# Editing a nanobody against a YCII-related domain-containing protein

The target, from Actinomycetota, had this sequence, possibly one domain of the protein: MKYAMLIYGDDSQWVDLPGEEKVKLRAEEMPRWVALFEELQKADPDVSGHELDGRTTAKVVRVRDGERIVTDGPFAETKEVVGGVFLADLPDLDEAIRLASQIPVAEMGSIEIRPVVQ

The starting nanobody, numbered sequentially along its chain, was: QVQLQESGGGLVQAGSSLRLACAATGSDVSIMVIGWYRQAPGKQRGMVAIIMIDDGTKYADSVKGRFTISRDNAKNTVYLQMNSLKPEDTATYYCHALGFLEGSRPFFPSFYWGQGTQVTVSS

The two are predicted to dock like this:
Amino acid sequence: MKYAMLIYGDDSQWVDLPGEEKVKLRAEEMPRWVALFEELQKADPDVSGHELDGRTTAKVVRVRDGERIVTDGPFAETKEVVGGVFLADLPDLDEAIRLASQIPVAEMGSIEIRPVVQ
Amino acid sequence: QVQLQESGGGLVQAGSSLRLACAATGSDVSIMVIGWYRQAPGKQRGMVAIIMIDDGTKYADSVKGRFTISRDNAKNTVYLQMNSLKPEDTATYYCHALGFLEGSRPFFPSFYWGQGTQVTVSS
């Protein structure tokens, strides 16, 4: 079954770090991401995931009474915003939860798992 | 954004050598983990070799001592040197990149596949 995984985090703890510190933190996490990717591609060989740009690049579009309304920022006013997205074909929800638990951001942010209607 | 183009595949005799190339555009290979994966018909895609950002390498047991992964930052290309090829090495070979890209948030690396290049080893 295909699942959407939405990776949420609070970028406020990141934005103020020196660039050198950001590079160090990313390098420390990369082996965990490599291990996770190995499991994902075994389940779904065509899996790909995408990092999303920061909350200030987000636009929300609505149409009301035939009128387009565009607002800045994410739909919900929260400390956590979506920062990554992927779709993966996984055996079941228990496996989706197990893999989501291995995402480094899950320790400080949130992973939303939604089955794709088939 | 990031695109990966594999080349160097072909039909060769057992015992021969081939060199695969994975050329990247849209980001530098120096800031990504690049890997080669392969898939034979009816089989699962599996890791062959990975080169880490610090040039650390990992290999599947079936290719250790025969295959070498390397990175050329000047050409923005990762190579897979395949020596002493065997019929069981026959597969489509895919390049994969994993990395945090320019202007990106700290929370999720992007990962990308190339389109694949065929390697066929006849006995």

The site spanned a helical face of the target, bearing R26, M30, W33, V34, F37 and E38, and nearby strands containing I7, G49, E51 and F86. The binder's CDR3 reached across both, while its framework met the helix around F37. All structures and outcomes here are computed predictions, and actual binding could differ. Each candidate was compared with the incumbent, the best design up to that point.

## V to L at position 33

Changing V to L at position 33, in CDR1, weakened the modelled interaction. Valine had rested against the target's M30 and V34, whereas leucine met only V34, and the binder's M52 lost its contact with that residue. The longer side chain may have fitted less snugly against the helix.

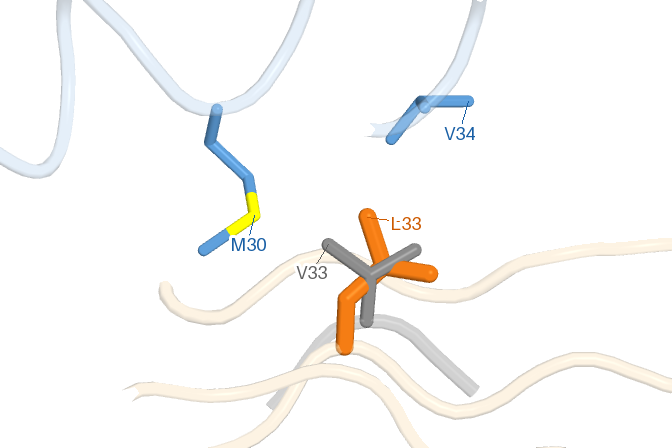
V to L at position 33 beside target M30 and V34, with the old side chain gray, the new one orange and target residues blue. Each close-up shows one of several predicted models, with close polar atoms joined by dashes; the text counts only contacts that most of the models share.

## S to D at position 104

S to D at position 104, in CDR3, left the modelled interaction about level. Serine had hydrogen-bonded to the target's R26 and E51, while aspartate only grazed W14 and K22. Those bonds were apparently dispensable, and the starting design remained the incumbent.

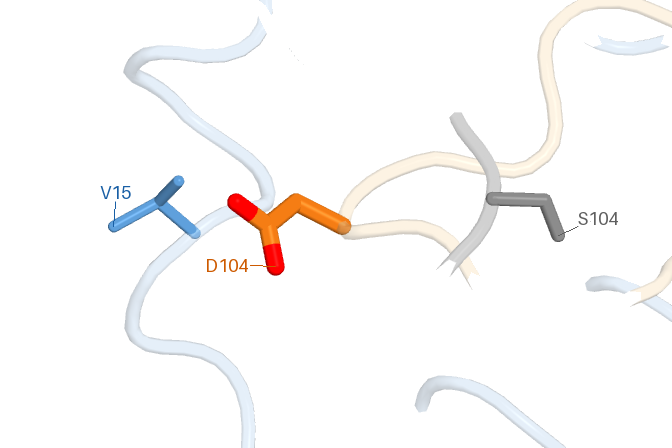
S to D at position 104 with target V15, the old binder superimposed on the new pose.

## E to G at position 102

With E to G at position 102, the modelled interaction grew stronger. This CDR3 glutamate had lacked a consistent partner, but glycine's backbone hydrogen-bonded to the target's R26 and E51, while the binder's S104 and R105 let go of E51. Glycine's flexibility, or the removal of a negative charge near E51, may have let the loop settle. The candidate became the incumbent.

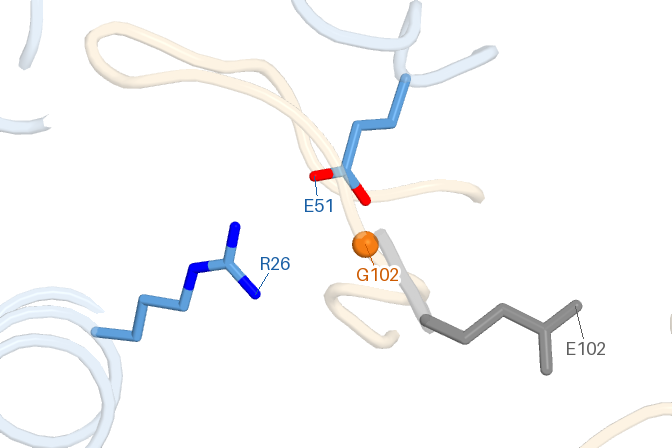
E to G at position 102 with target R26 and E51.

## F to I at position 108

F to I at position 108, in CDR3, made little predicted difference and was not retained. Isoleucine kept phenylalanine's contacts with the target's I7, G84 and F86, but exchanged W33 and G49 for E51. This largely hydrophobic patch seemed not to require an aromatic ring.

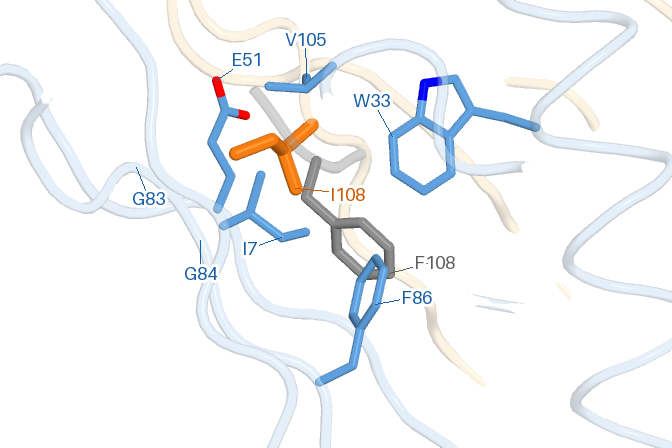
F to I at position 108 among target I7, W33, E51, G84 and F86.

## I to F at position 50 and F to M at position 108

Together, I to F at position 50 and F to M at position 108 left the modelled interaction much as before. In CDR2, phenylalanine lay against the target's V34, which isoleucine had only brushed. The flexible methionine preserved the old contacts of position 108 and added the target's H50 and V85. This wider coverage brought no evident benefit, and the incumbent stood.

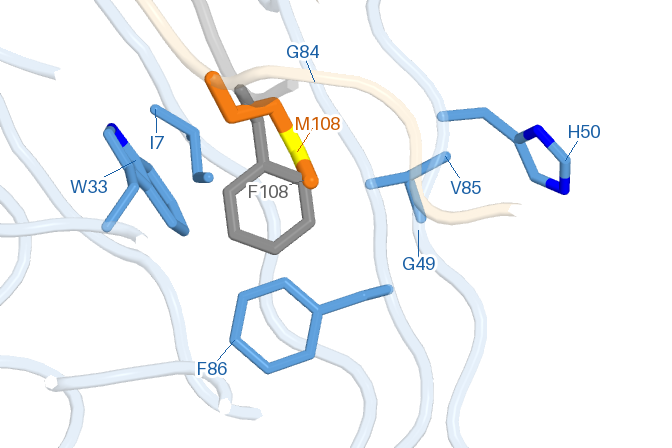
F to M at position 108 among target I7, W33, H50, V85 and F86.

## L to N at position 101 and P to V at position 109

The CDR3 pair L to N at position 101 and P to V at position 109 was expected neither to help nor to hurt. Asparagine lost leucine's backbone hydrogen bond to the target's E51. Valine kept proline's contact with the target's W33 and added M30, which the binder's L98 released. Gains and losses may have cancelled, and neither edit was kept.

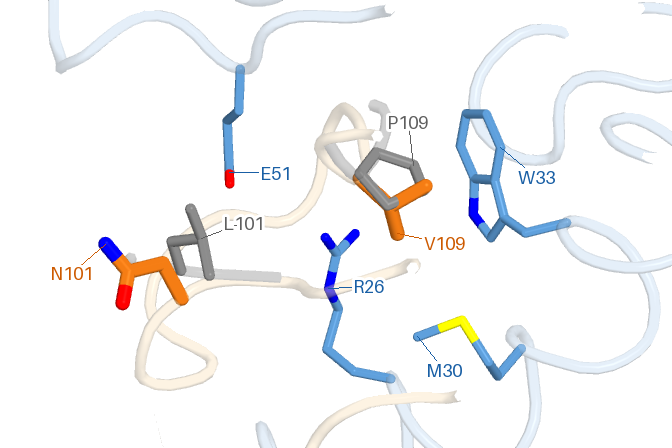
L to N at position 101 and P to V at position 109 with target R26, M30, W33 and E51.

## L to I at position 101 and F to M at position 107

No clear predicted change followed L to I at position 101 with F to M at position 107. Isoleucine preserved the bond to the target's E51, which involved the backbone and so needed no particular side chain. Methionine touched the target's G9, whereas phenylalanine had leaned on R26 in the incumbent. This CDR3 pair was also set aside.

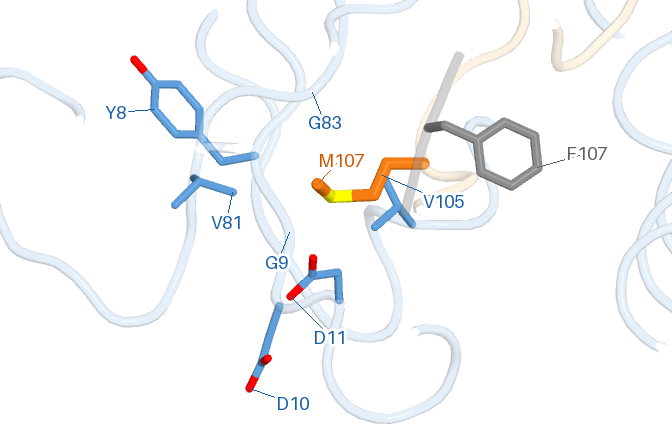
F to M at position 107 near target G9, D10, D11 and V105.

## R to I at position 105 and P to Y at position 109

Combining R to I at position 105 with P to Y at position 109 held the modelled interaction steady. In the incumbent, this CDR3 arginine had touched the target's W14 and formed a salt bridge with E29; isoleucine instead met I7, G9 and G83. Tyrosine extended proline's contact with the target's W33 to R26 and M30. New nonpolar contacts may have offset the lost bridge, but the incumbent stayed.

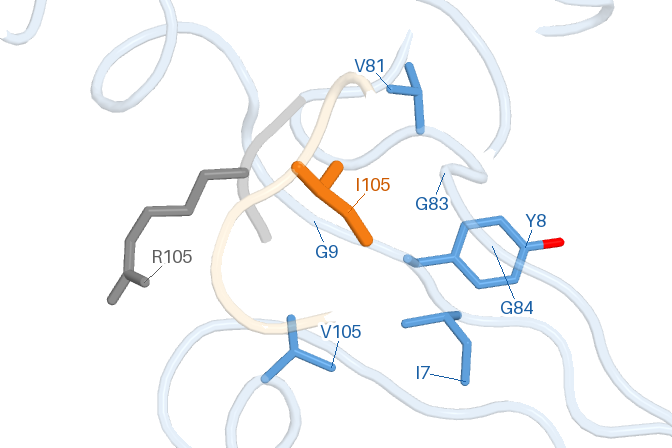
R to I at position 105 near target I7, G9 and G83.

## S to D at position 104 and F to Y at position 107

A candidate carrying S to D at position 104 and F to Y at position 107 was predicted to bind about as well as the incumbent, and did not replace it. Aspartate formed a backbone hydrogen bond to the target's W14, where serine had made only glancing contacts. Tyrosine lay against the target's G9, D11 and V105 instead of R26. This stretch of CDR3 appeared to tolerate several arrangements.

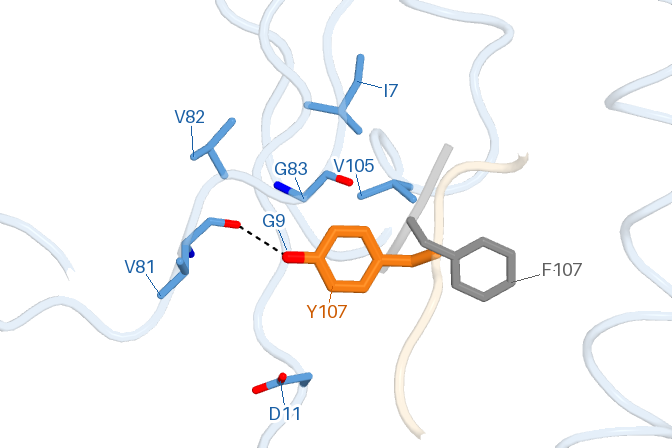
F to Y at position 107 near target G9, D11 and V105.

## R to S at position 105

R to S at position 105 was expected to help, and gave a new incumbent. Serine surrendered arginine's contacts with the target's W14 and E29 but made a backbone hydrogen bond to R26. The binder's S104 gained hydrogen bonds to the target's D53, and framework R45 a salt bridge with D46. Since isoleucine, alongside another edit, had brought no gain here, serine's small size or polarity may have mattered more than removing the charge.

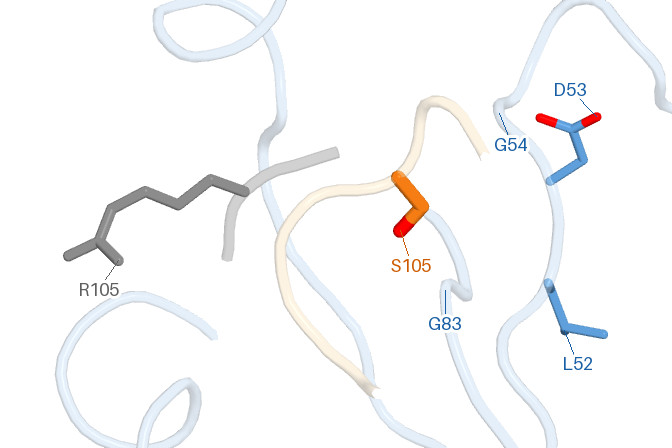
R to S at position 105 near target L52, D53 and G54, the old binder superimposed on the new pose.

## F to T at position 111

The modelled interaction weakened with F to T at position 111, late in CDR3. Phenylalanine had covered the target's F37, V47, S48, G49 and F86. Threonine still touched F37 and hydrogen-bonded to G49 but left the rest uncovered, and the binder's Y37 lost its hold on the target's F37 and E38. A small polar group probably could not replace the ring's nonpolar bulk.

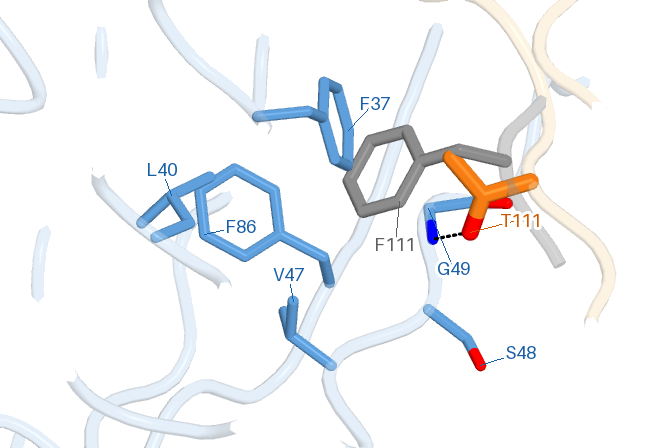
F to T at position 111 among target F37, V47, S48, G49 and F86.

## F to V at position 100

F to V at position 100, in CDR3, made the modelled interaction much weaker. Valine still met the target's R26 and M30, so the direct contacts did not explain the drop. However, backbone hydrogen bonds from the binder's L101 to the target's E51, and from its S104 to D53, disappeared. The larger ring may have braced the loop.

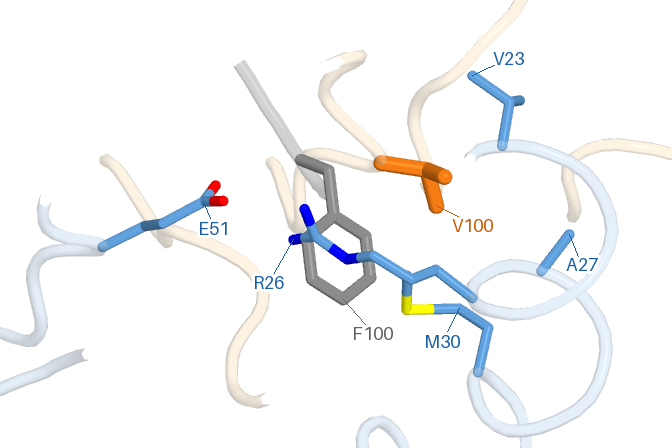
F to V at position 100 near target R26, M30 and E51.

## F to H at position 111

F to H at position 111 was expected to hurt. Histidine hydrogen-bonded to the backbone of the target's V47 and G49, but lost phenylalanine's contacts with F37 and F86 and its main-chain pairing with G49. The binder's R45 also detached from the target's P45 and D46. As with threonine, polar bonds seemed a poor exchange for hydrophobic coverage.

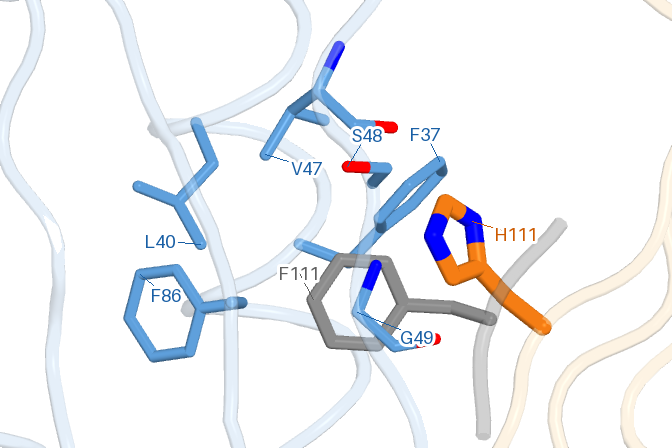
F to H at position 111 among target F37, V47, G49 and F86.

## S to P at position 110

After S to P at position 110, in CDR3, the modelled interaction weakened sharply. Serine had hydrogen-bonded to the backbone of the target's E51, which proline merely touched. The binder's framework Q44 and R45 also lost bonds to the target's K42, P45 and D46. Rigid and unable to donate a hydrogen bond, proline may have disturbed the loop's seating along the strand. The incumbent survived.

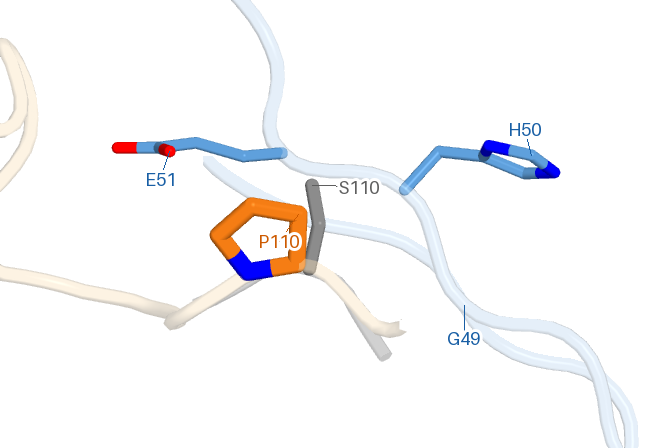
S to P at position 110 beside target G49, H50 and E51.

## I to R at position 50 and G to E at position 103

Pairing I to R at position 50 with G to E at position 103 strengthened the modelled interaction, and both were kept. Isoleucine had only skimmed the target's V34 and E38; arginine lay along V34 and formed a salt bridge with E38. Position 103 traded backbone bonds with the target's R26 and E51 for one with W14, and the binder's G102 took over those partners. Charge pairing was a plausible contributor, but neither edit was tested alone.

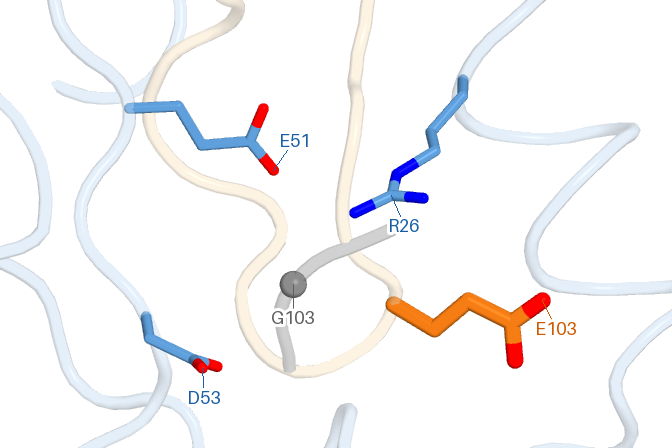
G to E at position 103 near target R26, E51 and D53.

## What the target wants from a binder

The best design combined R50, G102, E103 and S105. Its modelled interaction was much stronger than at the start, with a confidently predicted interface. Its sequence was: QVQLQESGGGLVQAGSSLRLACAATGSDVSIMVIGWYRQAPGKQRGMVARIMIDDGTKYADSVKGRFTISRDNAKNTVYLQMNSLKPEDTATYYCHALGFLGESSPFFPSFYWGQGTQVTVSS

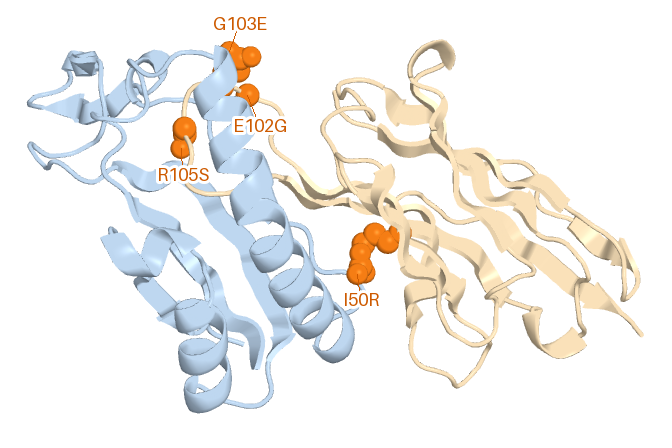
The final complex, with the target pale blue, the binder pale orange and side chains differing from the start as orange spheres.

The predictions favored a hydrophobic core: binder F100 against the target's R26 and M30, binder F111 against F37 and the segment from V47 to G49, and a compact valine at binder position 33. Position 108 accepted other sizeable nonpolar side chains over the target's I7 and F86.

Around that core, they favored hydrogen bonds to the target's R26 and E51, with glycine at binder position 102 and serine at 105 and 110. Arginine at 50, facing the target's E38, was favored only as tested, together with glutamate at 103. Binder positions 101, 104, 107 and 109 appeared permissive, though mostly in paired edits. The predictions argued against leucine at 33, polar replacements at 111 and, most strongly, valine at 100 or proline at 110.